Target, a demethylase: MANIKDNKKGFKVIQISRKELVEELGQYGAIGICDYCNETASTGYYIAVLNQWFCPKCYQEWYHRATYYPEDAKVENRNFEFYKNIFGL

Starting design, an 87-residue minibinder: SARRRFKRNVRRFKRILREFGELAKNDPKAKKARRLIKKLRKMLDKAEERGETRISREFKRTFKKLFRIIHKLYGADKVLEILEKDN

Here is the predicted structure of the unmutated complex.
């Protein structure tokens, strides 16, 4: 059950389970393995500005250090809209 | 450490590759999948020999190609069953 994850820094983030990734995006190679640490996770966060899916630990570590840059908005919005449409959000 | 995380990841990928191999071993439609499994296993063996500490981009790109084939041939439920095994 994919959900848009609110955050105070303005990043566009979707919480997506491994099951949802494999069911909806497996044809594109989405595998439910964290793009940062390569560990498996049953749930994680698609980070549109990175176009990557992180496990909860790597998401929190990234979020703590991350700064939002307005010049990224165009690529972020394109990535985000693609995922929103796939998951009906 | 980076080296210990790498070894854990390699063990996991080797298990997944073994499971995909069992799925594909007698399937005439899975010839390309079997070739990719062999290639990926060689990449992991080489990375271990070289003392690497990260899974390479080439490995991940090739694994995604294999995953697309396995998903197409056997479906999401079978793939999830393999990914969700406790090892």
């Amino acid at each position: 059950m994919a959900n848009i994850k609110d955050n105070k820094k303005g990043f566009k983030v979707i919480q997506i389970s491994r099951k949802e990734l494999v069911e909806e995006l497996g044809q594109y190679g989405a595998i439910g393995i964290c793009d940062y640490c390569n560990e498996t996770a049953s749930t994680g966060y698609y980070i549109a500005v990175l176009n990557q899916w992180f496990c909860p630990k790597c998401y929190q570590e990234w979020y703590h250090r991350a700064t939002y840059y307005p010049e990224d908005a165009k690529v972020e919005n394109r990535n985000f809209e693609f995922y929103k449409n796939i998951f009906g959000l | 450490s980076a080296r210990r995380r790498f070894k854990r990841n390699v063990r996991r990928f080797k298990r997944i590759l073994r499971e995909f191999g069992e799925l594909a071993k007698n399937d005439p439609k899975a010839k390309k999948a079997r070739r990719l499994i062999k290639k990926l296993r060689k990449m992991l063996d080489k990375a271990e020999e070289r003392g690497e500490t990260r899974i390479s981009r080439e490995f991940k790109r090739t694994f995604k190609k294999l995953f697309r084939i396995i998903h197409k041939l056997y479906g999401a439920d079978k793939v999830l069953e393999i990914l969700e095994k406790d090892n």

The site on the target has a helical part and a loop. The helical part presents Arg18, Lys19, Val22, Glu23, Gly26, Gln27 and Tyr28. The loop runs from Gly29 through the hydrophobic Ile31 and Ile33 to Cys37, Asn38, Glu39 and Thr40. Binder helix 1 lies along the far end of this loop, helix 4 rests on the helical part, and helix 3 spans both. All structures here are predictions, and each effect on binding is computed from them rather than measured. Every design is made from, and compared with, the parent sequence, meaning the best one so far.

Design 1 combines N9Q and K64V and is predicted to weaken binding. In the parent sequence, Asn9 on binder helix 1 hydrogen-bonds to the backbone of target Cys37 and rests against Asn38, while Lys64 on binder helix 3 only grazes target Gly29. The mutant cannot be placed reliably on the target, so its contacts offer no explanation, and the effects of the two mutations cannot be separated. Neither is kept.

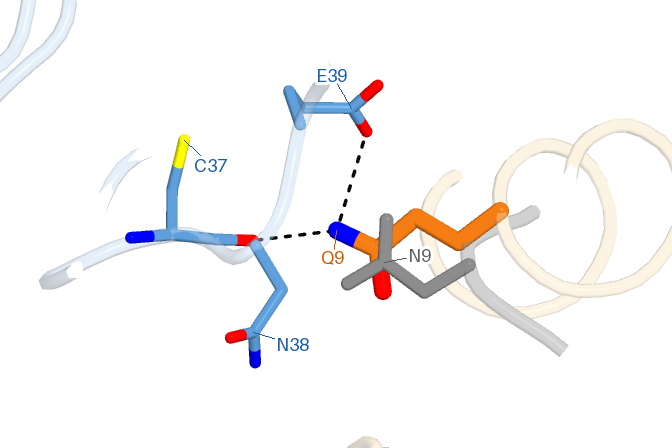
N9Q near target Cys37, Asn38 and Glu39, with the old side chain in gray, the new one in orange and target residues in blue. These views use one predicted model apiece and draw its polar contacts as dashes; the text goes by what most predictions agree on, which may be fewer bonds.

Design 2 pairs N9Q with K65E, and predicted binding weakens. Binder Gln9, a methylene longer than asparagine, keeps the hydrogen bond to the target Cys37 backbone and forms another to Glu39, but no longer lies against Asn38. Position 65 on binder helix 3 has no lasting contact with the target as either residue. Farther away, binder Leu83 loses touch with target Arg18. The pair is dropped.

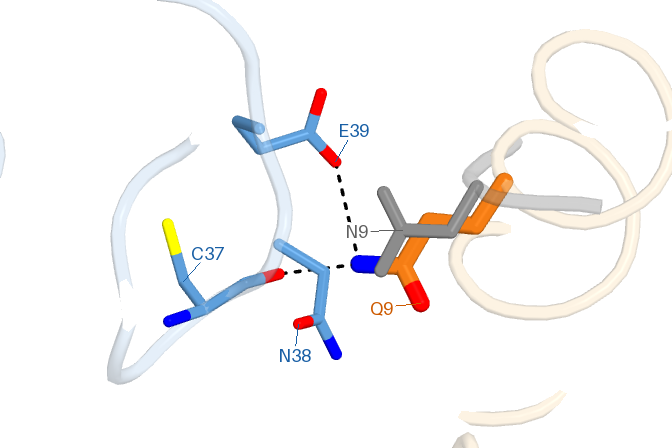
N9Q beside target Cys37, Asn38 and Glu39.

In design 3, N9Q and R68K together are predicted to weaken binding. Binder Gln9 retains the contacts with target Cys37 and Asn38 and adds a hydrogen bond to Glu39, but binder Ile55 comes away from Asn38. On helix 3, Arg68 leans on target Gln27 and Tyr28, whereas Lys68 shifts to Tyr28 and Gly29. Either rearrangement could outweigh the added hydrogen bond. The starting design remains the parent sequence.

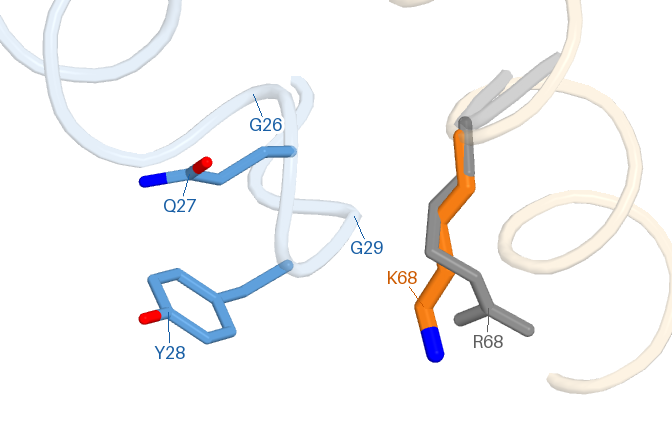
R68K with target Gly26, Gln27, Tyr28 and Gly29.

Design 4, N26D, leaves predicted binding about the same. The position is in a binder loop, and neither the amide nor the acid engages the target, so the new charge probably has nothing to act on. The mutation is not carried forward.

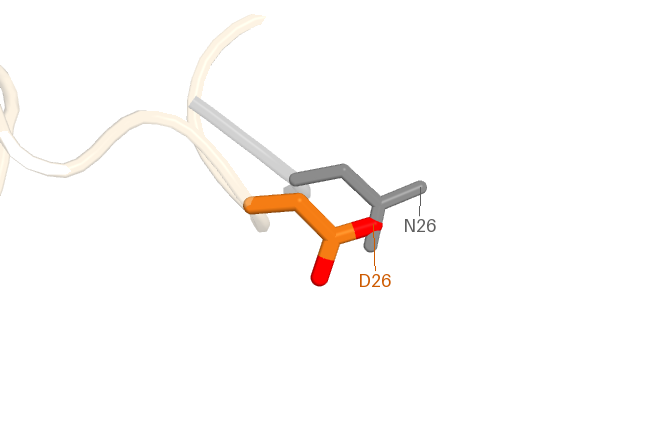
N26D, with no target residue close enough to be drawn.

Design 5 carries N9H alone and is predicted to weaken binding greatly. The parent's asparagine fits against target Cys37 and Asn38, but with histidine no dependable arrangement of the complex emerges. A rigid imidazole ring may be too bulky so close to the target backbone, although there are no new contacts to check that inference against. Asn9 stays.

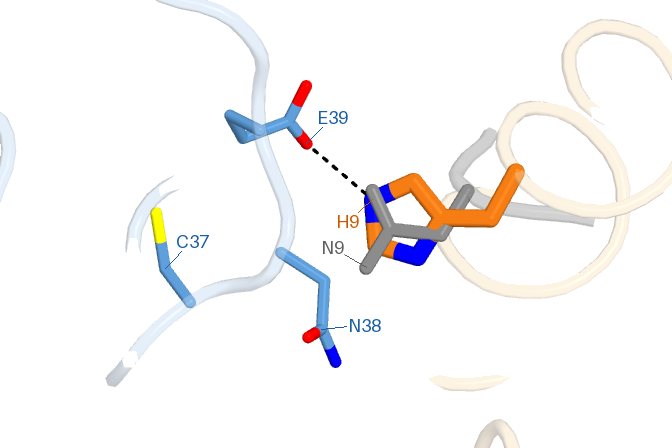
N9H with target Cys37, Asn38 and Glu39.

Design 6 introduces F63V, which is predicted to strengthen binding. Phe63 on binder helix 3 sits against target Ile31, and the smaller valine hardly reaches it. Along the same helix, His71 gains contact with target Gln27, while Phe67 gives up target Val22, Gly26 and Ala30. Removing the ring may let the helix settle more comfortably, but the contacts alone do not explain the gain. F63V enters the parent sequence.

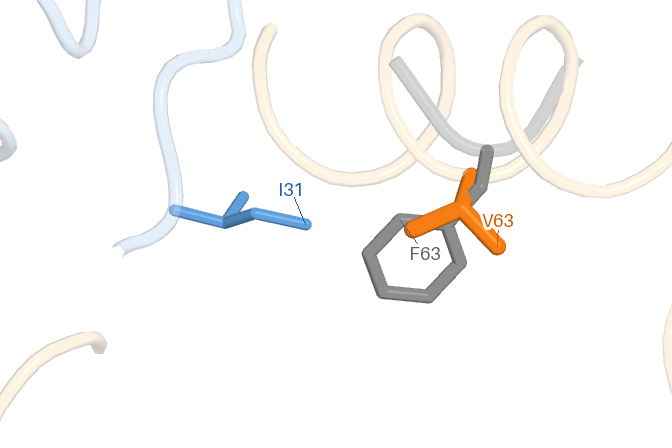
F63V next to target Ile31.

Design 7 adds N87D and is predicted to strengthen binding by a large margin. Asn87, at the binder's C-terminus just beyond helix 4, only brushes target Arg18. Aspartate has nearly the same shape but carries a negative charge, and it forms a salt bridge with that arginine. The ion pair is the likely source of the gain and may help tie down this end of the binder. The parent sequence now holds F63V and N87D.

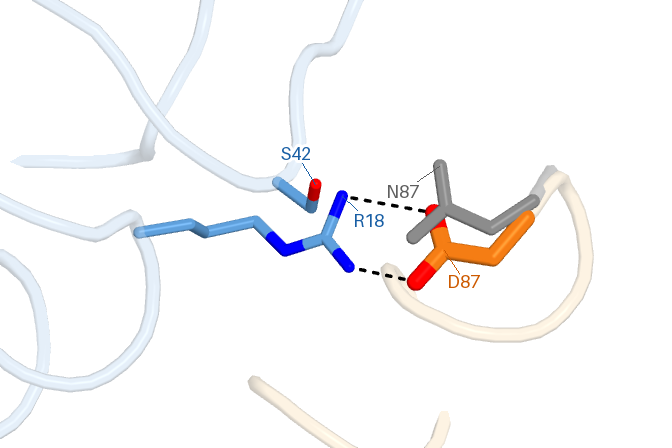
N87D with target Arg18 and Ser42.

With K64V alone, design 8 shows essentially no change in predicted binding. In the current parent sequence, Lys64 lies against target Gly29. Valine makes only glancing contact with Tyr28 and Gly29, and binder Arg68 slips off target Gln27. These contacts appear to count for little, which also suggests that N9Q is the costlier mutation in design 1, though the background differs. Lys64 is retained.

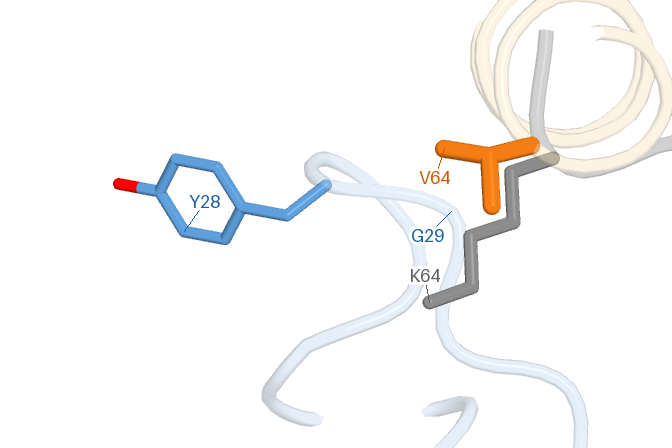
K64V near target Tyr28 and Gly29.

Design 9, L83Y, is predicted to weaken binding sharply. Leu83 on binder helix 4 rests against target Arg18. Tyrosine keeps that contact, extends to target Ile31 and Thr40, and hydrogen-bonds to the Ile31 backbone. These added contacts do not account for the loss. Possibly the ring crowds the interface, or burying its hydroxyl costs more than the hydrogen bond returns. The parent sequence keeps leucine.

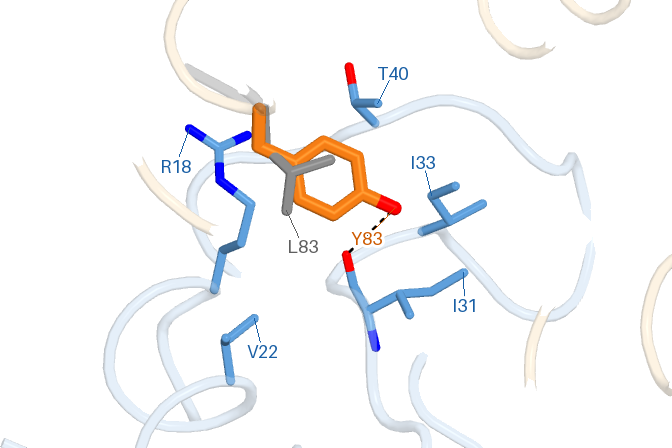
L83Y among target Arg18, Val22, Ile31, Ile33 and Thr40.

Design 10 makes the mutation D87E, and predicted binding is weaker. Both acids form a salt bridge with target Arg18, but in the mutant complex binder Arg12 loses its salt bridge to target Glu39. The longer, more flexible glutamate may pair with the arginine at the price of a small shift in the binder, so charge alone seems insufficient here. Asp87 stays.

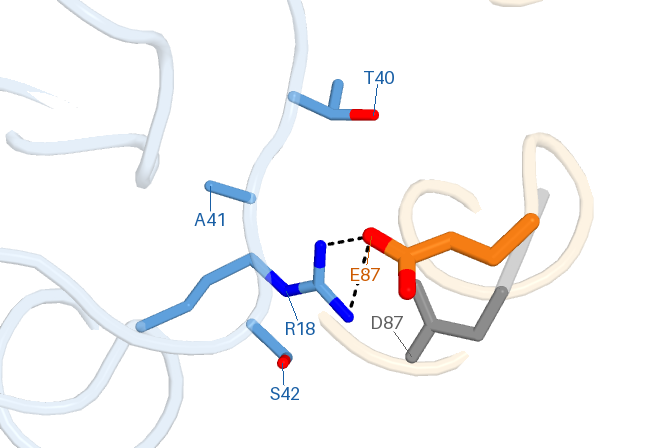
D87E with target Arg18, Thr40, Ala41 and Ser42.

Design 11 combines K60G and V63Y, a pair predicted to weaken binding severely. Lys60 on binder helix 3 hydrogen-bonds to the backbone of target Asp35 and to Asn38, whereas glycine keeps only a faint contact with Asn38. Tyr63 reaches farther than valine and covers target Ile31 and Ile33. Binder helix 1 also rearranges: Arg5 and Asn9 turn from target Cys37 toward Glu39, Asn9 losing its backbone hydrogen bond, and Arg8 loses its salt bridge to Glu39. The missing lysine bonds, glycine's poor fit in a helix and renewed bulk at 63 could all contribute. Both mutations are discarded.

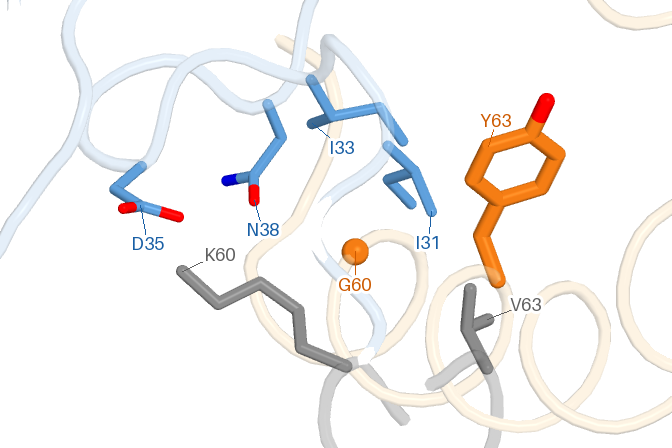
K60G and V63Y with target Ile31, Ile33, Asp35 and Asn38.

For design 12, L80D, the prediction is much weaker binding. Leu80 on binder helix 4 nestles among target Arg18, Lys19 and Val22. Aspartate forms a salt bridge with Arg18 and still touches Lys19, but leaves Val22. Binder Arg12 also trades its salt bridge to target Glu39 for simple contact. Despite the basic residues nearby, this spot seems to need a nonpolar side chain that can cover the valine and the aliphatic stems of arginine and lysine. Leu80 is kept.

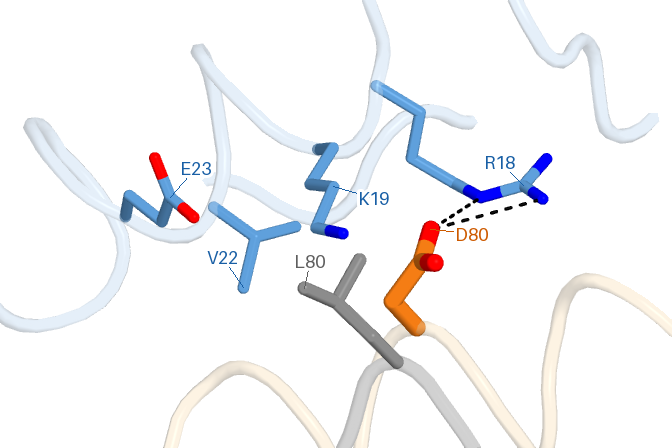
L80D facing target Arg18, Lys19, Val22 and Glu23.

Design 13 changes the binder's own Arg18 through R18E, with no appreciable effect on predicted binding. This helix 1 position makes no persistent contact with the target before or after, which probably explains why even a charge reversal is tolerated. The parent sequence is unchanged.

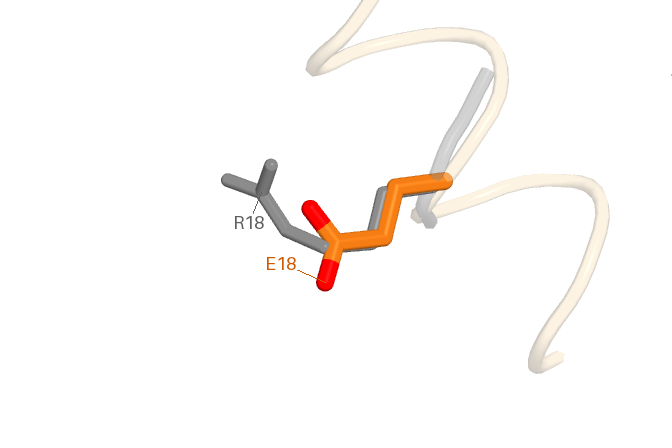
Binder mutation R18E, with no target residue near enough to be shown.

Design 14 joins N9Q to E84D and is predicted to weaken binding. On binder helix 4, Glu84 only skims target Arg18, while Asp84 forms a salt bridge with it. Gln9 holds the target Cys37 backbone but moves from Asn38 to Glu39, to which it hydrogen-bonds, and binder Arg5 loses contact with Cys37. Whatever the new salt bridge is worth alone, the combination is unfavorable and is set aside.

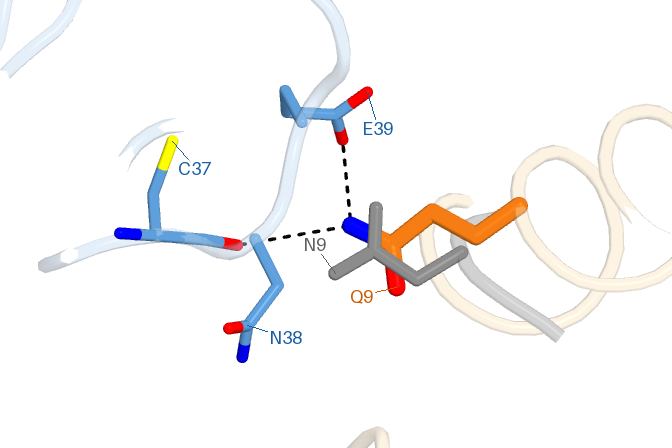
N9Q alongside target Cys37, Asn38 and Glu39.

Design 15 joins R5L to K60R and is predicted to strengthen binding. Arg5 on binder helix 1 touches target Cys37 and Glu39, and leucine keeps only Glu39. At binder position 60, lysine hydrogen-bonds to the target Asp35 backbone and to Asn38. Arginine keeps the Asn38 bond, forms a salt bridge with Asp35, lies along Ile33 and hydrogen-bonds to the backbones of Ile33 and Cys34. Its broad guanidinium group suits a loop offering carbonyls beside an acid, so K60R is the more plausible contributor, but neither mutation is tested alone. Both pass into the parent sequence.

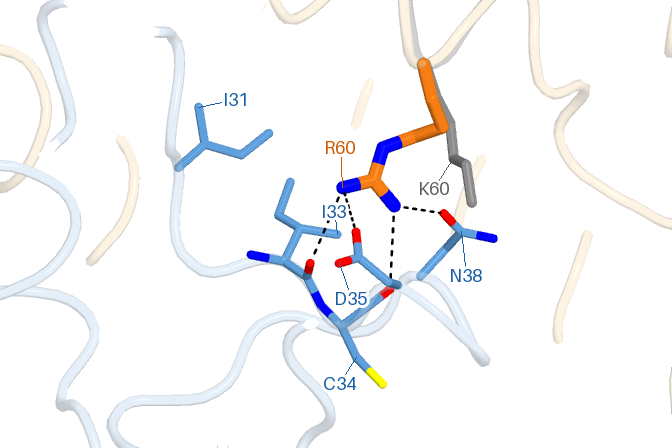
K60R with target Ile31, Ile33, Cys34, Asp35 and Asn38.

Design 16, K29E, is predicted to bind about as well as the parent sequence. Neither lysine nor glutamate at this binder loop position stays in contact with the target, so its charge appears to matter little to the interface. The mutation is not adopted.

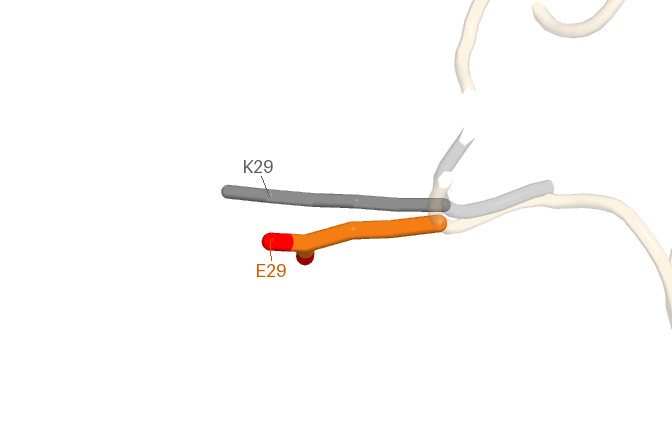
K29E, with no target residue within drawing range.

Design 17 tests N9Q by itself, and it is predicted to weaken binding. Like asparagine, Gln9 hydrogen-bonds to the target Cys37 backbone and lies against Asn38. The difference appears at binder Arg60, which loses both its packing and its backbone hydrogen bond with target Ile33. Wherever a Gln9 design has a reliable structure, some contact elsewhere gives way, suggesting that the longer side chain holds Cys37 only by nudging the binder out of position. Asn9 stays.

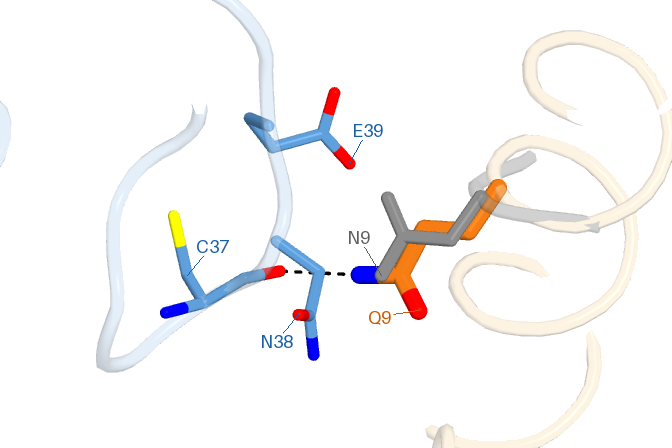
N9Q against target Cys37, Asn38 and Glu39.

The best sequence overall is design 15, which carries R5L, K60R, F63V and N87D. Its interface is modelled with confidence, and it is predicted to bind far more strongly than the starting design.

Final sequence: SARRLFKRNVRRFKRILREFGELAKNDPKAKKARRLIKKLRKMLDKAEERGETRISREFRRTVKKLFRIIHKLYGADKVLEILEKDD

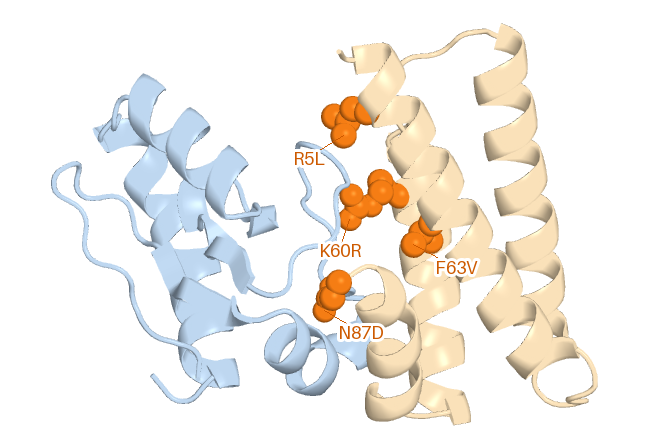
The whole final complex, with the target in pale blue, the binder in pale orange and the side chains changed by R5L, K60R, F63V and N87D as orange spheres.

Along the target loop, the predictions favor polar side chains of closely matched length. Binder position 9 does best as asparagine, bonded to the target Cys37 backbone, while binder Arg8 and Arg12 pair with target Glu39. At position 60, the favored residue is an arginine reaching target Ile33, Cys34, Asp35 and Asn38, with the caveat that its benefit is seen only together with Leu5.

Across the middle of the site and the target helix, the predictions favor nonpolar side chains of moderate size: valine at binder position 63 near target Ile31, leucine at 80 over Val22, and leucine at 83 against Arg18 and Ile31. Binder Phe13, Phe67, His71, Ala76 and Val79 also line this surface, although no design varies them. At the edge, a short acid at position 87 pairs with target Arg18 and gives the largest predicted gain.

The changes to avoid, on these predictions, are glutamine or histidine at 9, an acid at 80, tyrosine at 83, the longer glutamate at 87, and aromatic bulk at 63, notably tyrosine combined with glycine at 60. Charge changes at binder positions 18, 26 and 29, away from the interface, make little difference. An added hydrogen bond or salt bridge is no guarantee of stronger predicted binding, and it appears to help most when the surrounding fit is preserved.